Target, a Treponema protein annotated as "Transposase and inactivated derivatives" (possibly one domain of it): MAKKRQTFSKEFKAKVALEALREESTIQEIAVKYGVHPNQISQWKAQAIAGMADLFERPNKKSEEVRRQEEKESEYLKTIGEQKIELDYLKKKYRQLYGIEPPSWIK

Starting design, an 87-residue minibinder: SELYKELKKTIKKILRIMEKHIDDEDLPIDFIILLMEEGAPSPLAVASLADGLVRKYIEKNKDDKEKREELEKFLKEVDELGEKIMS

A model of the two together, with the target as the first chain:
Amino acid sequence: MAKKRQTFSKEFKAKVALEALREESTIQEIAVKYGVHPNQISQWKAQAIAGMADLFERPNKKSEEVRRQEEKESEYLKTIGEQKIELDYLKKKYRQLYGIEPPSWIK
Amino acid sequence: SELYKELKKTIKKILRIMEKHIDDEDLPIDFIILLMEEGAPSPLAVASLADGLVRKYIEKNKDDKEKREELEKFLKEVDELGEKIMS
Repeated sequence: MAKKRQTFSKEFKAKVALEALREESTIQEIAVKYGVHPNQISQWKAQAIAGMADLFERPNKKSEEVRRQEEKESEYLKTIGEQKIELDYLKKKYRQLYGIEPPSWIK
Repeated sequence: SELYKELKKTIKKILRIMEKHIDDEDLPIDFIILLMEEGAPSPLAVASLADGLVRKYIEKNKDDKEKREELEKFLKEVDELGEKIMS
């Protein structure tokens, strides 16, 4: 009999990833506790850290290129010019997400 | 990678600050949801997401003085972390 795919709420995924990030239990212990395959827990942990869920599912090439570009930009942001680009991006994203002005350290 | 290690380190530090100041089961879960949905390409972005989230929680709890004071202590430490990353 073929295995059925389960759908998990974002709250459940985040709860499991949170426990994996705290590292007070092993991935295997978390798997037993929540009834979730260890590979799935590892994927959710990685997604929380680096947003890499799309790396295991690639519905189109553009999503992967955007993620690769973001990682490259982060690596280069130690230069003066690239720090300005990151700050401008963060201000825009902050306003988009929260509808208020960002704190001064995001200038 | 070194970026992955730095991201993980920053996330864990914010979670520990939450545990220190806040007795709220939803805030750390909402933070992880935000990270999973938005993605954070740098430690600075992680701190930015945490800052905005906690400010949203402060507004939501504006009528609960004790909860608001806990959240404001957490906000102060997140902002100090953001300033340190920028320095």

The site has two parts. Binder helices 1 and 2 cover a hydrophobic surface around target Ala14, Leu18, Trp44 and Ile49, bordered by charged residues including Lys10, Arg22, Glu23 and Lys45. Binder helices 3 and 4 meet the target's C-terminal region, around Leu90, Tyr94, Tyr98 and Trp105.

All structures and binding outcomes here are computed, not measured. Each trial adds mutations to the best binder so far, called the reference.

## Trial 1: K8E and S48A

Binder Lys8, in helix 1, touches target Ile49 and pairs with Glu23, but lies near the like-charged Lys45. Binder Ser48, in helix 3, only grazes the target. Predicted binding improves after K8E and S48A, and both are kept.

Glu8 now forms a salt bridge with target Lys45, though it sits near Glu23, and Ala48 packs against target Leu90 and Ile106. Either the new charge pairing or the added nonpolar contact could explain the gain.

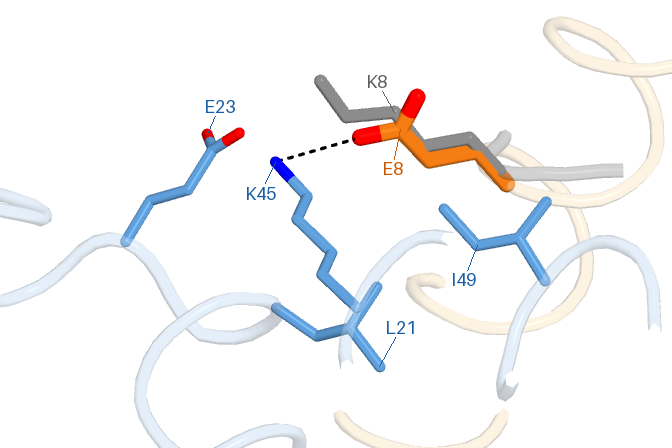
K8E beside target Glu23, Lys45 and Ile49, with the old side chain gray, the new one orange and target residues blue. Only one of the repeated predictions is pictured each time, with dashes for its possible hydrogen bonds; the text goes by what most predictions agree on, which may be fewer bonds.

## Trial 2: L7I and D51N

Leu7, in binder helix 1, touches target Ile49. Asp51, in binder helix 3, hydrogen-bonds to target Tyr94 and lies against Pro103 and Trp105. L7I with D51N is predicted to make the binder far less potent than the reference, and the pair is dropped.

Ile7 has no steady target contact, while Asn51 keeps target Tyr94 and Pro103 but loses Trp105. Reduced packing in both parts of the site may contribute.

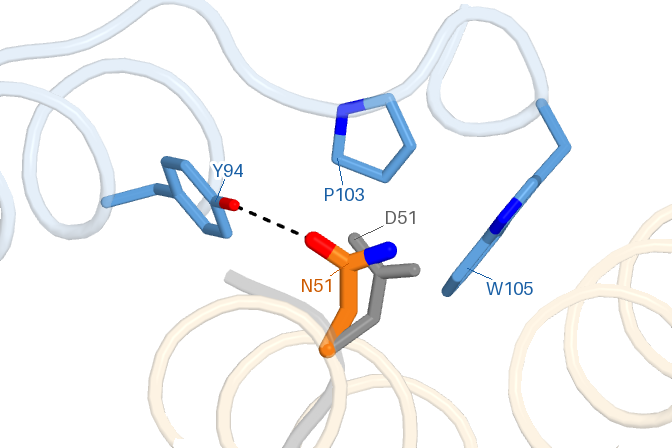
D51N near target Tyr94, Pro103 and Trp105, with the old binder laid onto the new pose.

## Trial 3: R55M and D79R

Binder Arg55, in helix 3, touches target Ile100 and hydrogen-bonds to Tyr94 and the Glu101 backbone. Binder Asp79, in helix 4, hydrogen-bonds to target Trp105. The R55M and D79R variant is expected to be much less able to bind, so the reference stands.

No reliable pose emerges. Methionine cannot make arginine's side-chain hydrogen bonds, and arginine cannot replace aspartate as an acceptor, so either mutation may remove a polar anchor.

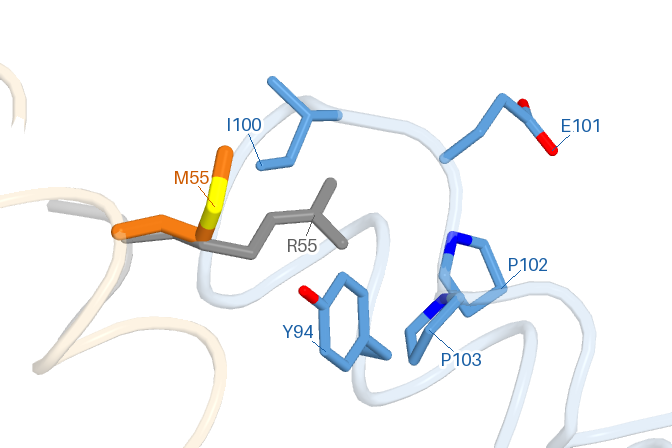
R55M laid onto the reference pose, near target Tyr94, Ile100 and Glu101.

## Trial 4: L3K and G52F

Binder Leu3, in helix 1, has no lasting target contact, and Gly52, in helix 3, just brushes target Tyr94 and Tyr98. Introduced into the reference, L3K and G52F produce a large loss in predicted binding and are discarded.

The variant cannot be placed with confidence. A phenyl ring may not fit where glycine lets the helix approach the tyrosines, although Lys3 could also matter.

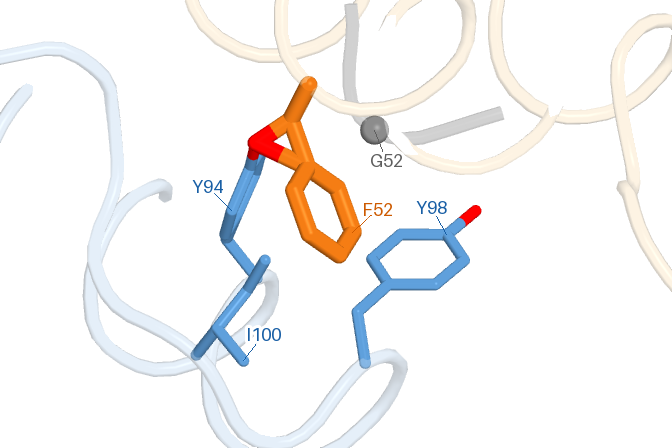
G52F beside target Tyr94, Tyr98 and Ile100.

## Trial 5: I32Y and L35F

In binder helix 2, Ile32 rests on target Ala14 and Leu18, while Leu35 lightly touches target Gln47 and Ala48. With I32Y and L35F, computed binding comes out far weaker, and neither is kept.

The bound position is uncertain. Two aromatic rings may be too bulky for a helix lying close against the target's alanines.

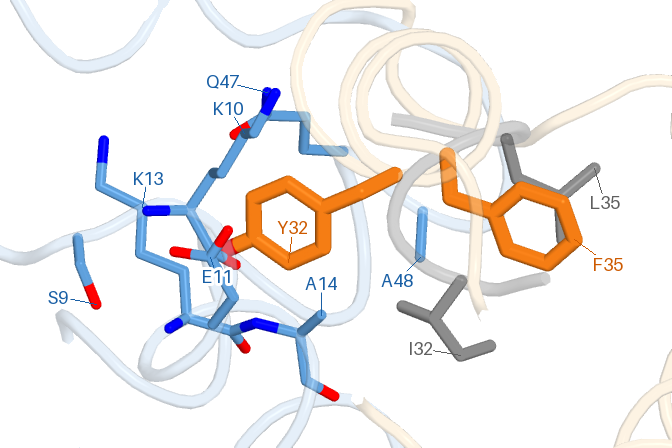
I32Y and L35F laid onto the reference pose, near target Ala14, Gln47 and Ala48.

## Trial 6: K12R and L15A

In binder helix 1, Lys12 forms a salt bridge with target Glu23, and Leu15 packs against target Leu18 and Leu21. The modelled interaction loses much of its strength with K12R and L15A, leaving the reference unchanged.

There is no dependable pose to inspect. Arginine preserves the charge, so the loss of leucine's hydrophobic bulk seems the likelier cause, though neither mutation is tested alone.

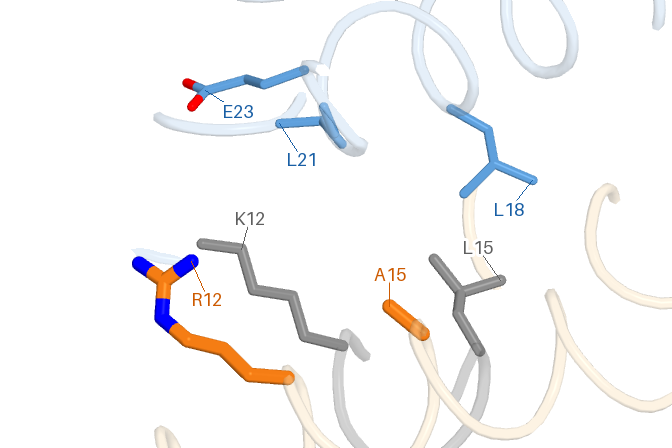
L15A and K12R with target Leu18, Leu21 and Glu23.

## Trial 7: L3M and G52L

Binder Leu3 makes no steady contact with the target, and Gly52 skims target Tyr94 and Tyr98. Predicted binding deteriorates sharply after L3M and G52L, and both are dropped.

No confident placement results. Methionine is a mild replacement for leucine, which adds to the suspicion from trial 4 that binder position 52 has little room for a side chain.

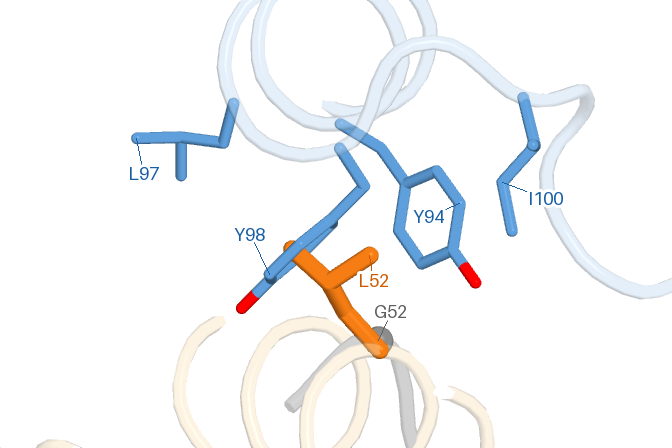
G52L laid onto the reference pose, near target Tyr94, Leu97 and Tyr98.

## Trial 8: P41Y and G82A

Binder Pro41 lies in the loop between helices 2 and 3, without lasting target contact. Binder Gly82, in helix 4, grazes target Trp105. P41Y and G82A are predicted to render the binder much less potent, so the reference stays.

Without a reliable pose, the reason is speculative. Proline may set the loop's shape, and even a methyl group at position 82 might crowd the target tryptophan.

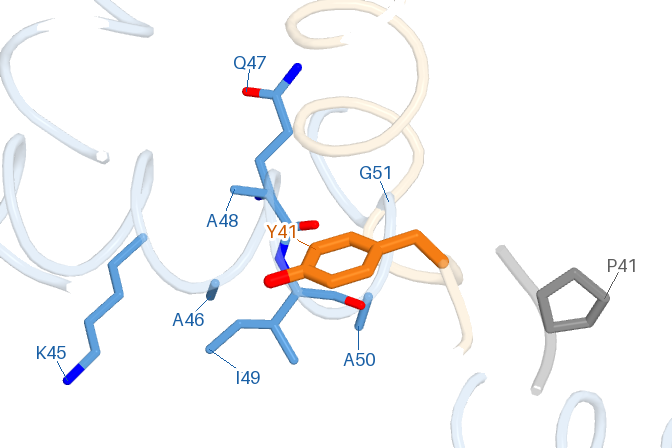
P41Y laid onto the reference pose, with target Lys45 through Gly51.

## Trial 9: M36L and D51V

Binder Met36, in helix 2, nestles among target Lys13, Ala14, Trp44, Gln47 and Ala48. Binder Asp51 hydrogen-bonds to target Tyr94. M36L and D51V are expected to leave the binder far less able to bind and are set aside.

The complex is too uncertain to show new contacts. Branched leucine may fit the pocket less well than flexible methionine, and valine's side chain cannot hydrogen-bond to the tyrosine.

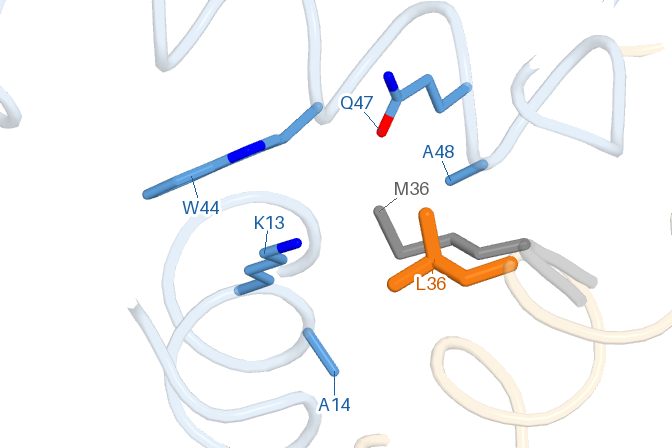
M36L among target Lys13, Ala14, Trp44, Gln47 and Ala48.

## Trial 10: L7M and G82Y

Binder Leu7 contacts target Ile49, and binder Gly82 lies at the edge of target Trp105. Added to the reference, L7M and G82Y cause a large loss in computed binding, and neither carries forward.

The variant has no trustworthy pose. As in trial 8, a side chain at position 82 may intrude on the tryptophan's space, but Met7 cannot be ruled out.

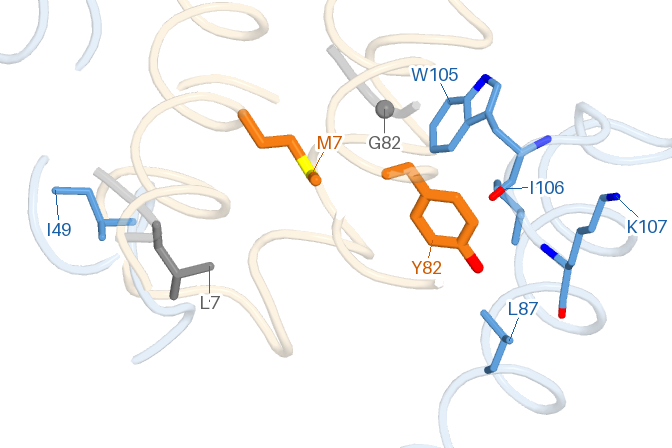
G82Y and L7M laid onto the reference pose, near target Ile49, Leu87 and Trp105.

## Trial 11: E19D and A47V

Binder Glu19, in helix 1, pairs with target Arg22 but sits near the negative Glu24. Binder Ala47, in helix 3, touches target Trp105. With E19D and A47V, predicted binding comes out stronger, and this variant becomes the reference.

The shorter Asp19 keeps the salt bridge without the close approach to target Glu24, and Val47 still contacts the tryptophan. Less repulsion or fuller packing may account for the gain, even though binder Lys12 now lies near target Lys45.

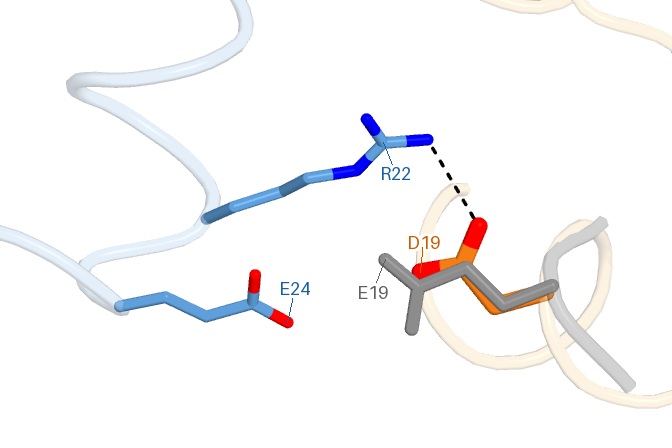
E19D with target Arg22 and Glu24.

## Trial 12: M36W and M86I

Binder Met36 occupies the pocket beside target Trp44, and binder Met86, in helix 4, touches target Leu87, Trp105 and Lys107. The modelled interaction weakens greatly with M36W and M86I, so both are dropped.

Trp36 reaches the same target residues as methionine, but Ile86 retains only Trp105. Binder Ala48 also loses target Leu90, and binder Asp51 loses target Trp105. Loosening against the target's C-terminal region may outweigh the packing gained by binder Leu15 and Ile32.

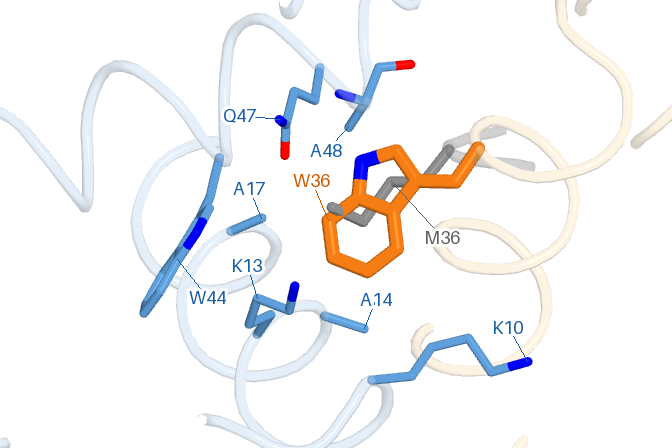
M36W among target Lys13, Ala14, Trp44, Gln47 and Ala48.

## Trial 13: E8A and G82E

Binder Glu8 pairs with target Lys45 and touches Ile49, while binder Gly82 brushes target Trp105. Computed binding deteriorates markedly after E8A and G82E, and the reference holds.

Ala8 keeps target Ile49 but loses the salt bridge, and Glu82 presses against the tryptophan. The pose shifts, costing binder Glu38 its backbone hydrogen bond to target Lys93 and binder Leu44 its contact with target Leu90. Either the missing charge pair or the added bulk could drive the shift.

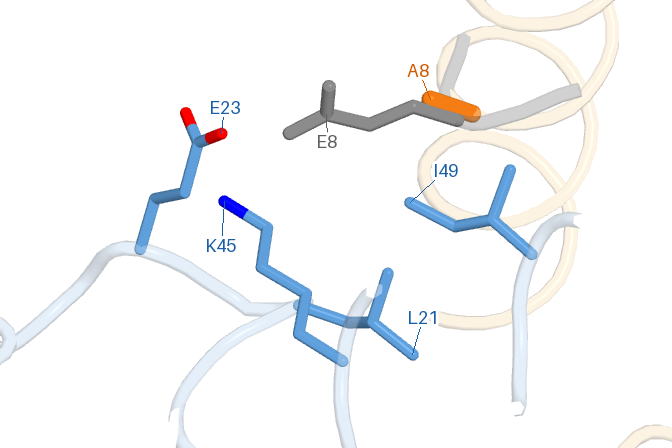
E8A near target Glu23, Lys45 and Ile49.

## Trial 14: L7I and D51N

The mutations of trial 2 return on a reference that now carries Asp19 and Val47. Binder Leu7 touches target Ile49, and binder Asp51 contacts target Tyr94, Pro103 and Trp105. Here L7I and D51N are predicted to make the binder more potent, and both are kept.

Ile7 holds on to target Ile49 this time. Asn51 again keeps the hydrogen bond to target Tyr94 and loses Trp105, and binder Lys12 no longer lies near target Lys45. These small differences do not fully explain the reversal, which may reflect the changed background or variability in the prediction.

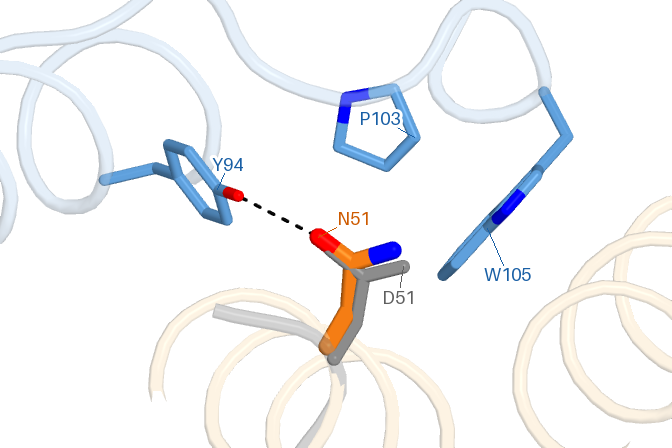
D51N with target Tyr94, Pro103 and Trp105.

## Trial 15: V47A and A48S

In binder helix 3, Val47 rests on target Trp105 and Ala48 on target Leu90. V47A and A48S restore the starting residues. They are expected to leave the binder less able to bind and are not kept.

Ala47 still touches the tryptophan, but Ser48 makes only glancing contacts, and binder Met86 loses target Trp105. New polar links, from binder Glu38 to target Lys93 and binder Ser42 to target Glu86, apparently do not make up for the nonpolar packing.

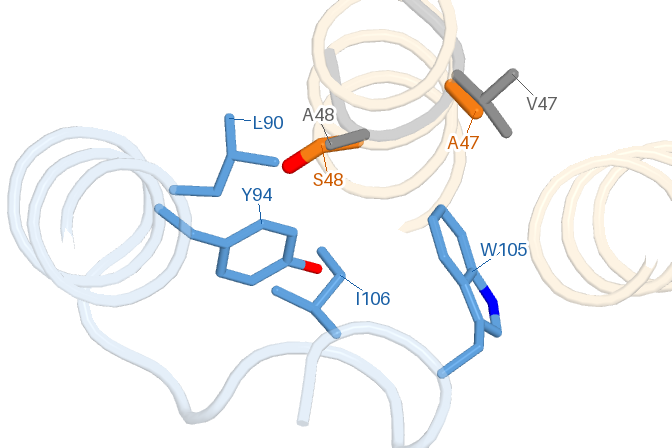
A48S and V47A with target Leu90, Tyr94, Trp105 and Ile106.

## Trial 16: Y4F and G52N

Binder Tyr4, in helix 1, lies on target Ile49 and Ala50, and binder Gly52 grazes target Tyr94 and Tyr98. Introducing Y4F and G52N produces a large loss in modelled binding, so the reference is retained.

Phe4 keeps those contacts and adds target Ala46, while Asn52 finds no steady partner. Hydrogen bonds from binder Gly39, Leu49 and Asn51 to target Lys93, Tyr98 and Tyr94, respectively, disappear. This suggests that a side chain at position 52 disturbs the seating of helix 3.

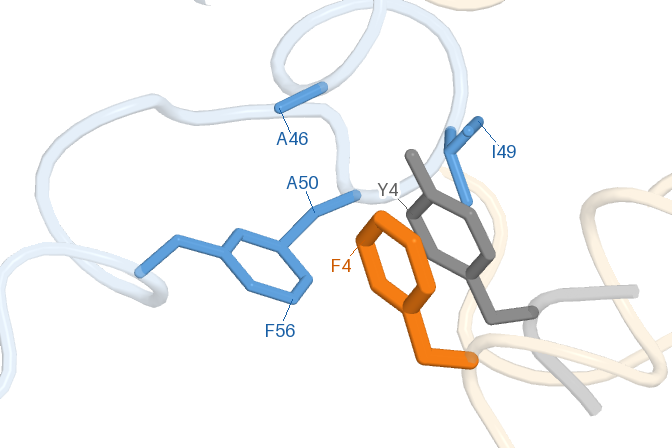
Y4F near target Ala46, Ile49 and Ala50.

## Trial 17: D19Q and L44M

Binder Asp19 pairs with target Arg22, and binder Leu44, in helix 3, packs against target Leu90 and Trp105. With D19Q and L44M, predicted binding comes out far weaker, and both are dropped.

No reliable pose is found. Neutral glutamine cannot form the salt bridge, and methionine may fit less snugly than leucine, so either could be responsible.

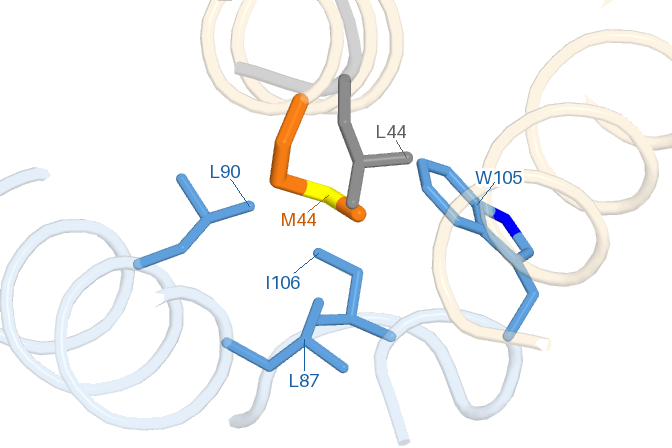
L44M laid onto the reference pose, near target Leu87, Leu90 and Trp105.

## The final design

The best design is that of trial 14, which carries L7I, K8E, E19D, A47V, S48A and D51N. It is predicted to bind far better than the starting design, with a confidently modelled interface.

Final sequence: SELYKEIEKTIKKILRIMDKHIDDEDLPIDFIILLMEEGAPSPLAVVALANGLVRKYIEKNKDDKEKREELEKFLKEVDELGEKIMS

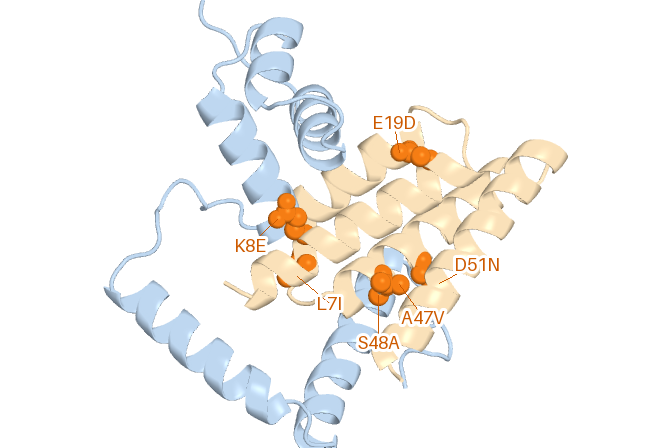
The final complex, with the target pale blue, the binder pale orange and side chains that differ from the start as orange spheres.

## What the target wants

Mutations come in pairs throughout, so preferences at single positions are inferences. On binder helices 1 and 2, the predictions favor aliphatic side chains: Ile7 and Ile11 against target Ile49, Leu15 and Ile32 against target Leu18, and a flexible Met36 beside target Trp44. Around these they favor complementary charges, with binder Glu8, Lys12, Asp19 and Glu37 facing target Lys45, Glu23, Arg22 and Lys10, respectively.

Against target Leu87, Leu90 and Trp105, they favor nonpolar packing from binder Leu44, Val47, Ala48 and Met86. Hydrogen-bonding side chains complete this patch, with binder Asn51 and Arg55 reaching target Tyr94 and binder Asp79 reaching target Trp105.

The predictions argue against aromatic bulk at binder positions 32, 35 and 36, trimming Leu15, and removing the charge at position 8 or 19. They also favor keeping binder Gly52 and Gly82: both hardly touch the target's aromatic rings, yet every variant that replaces either is predicted to bind far worse.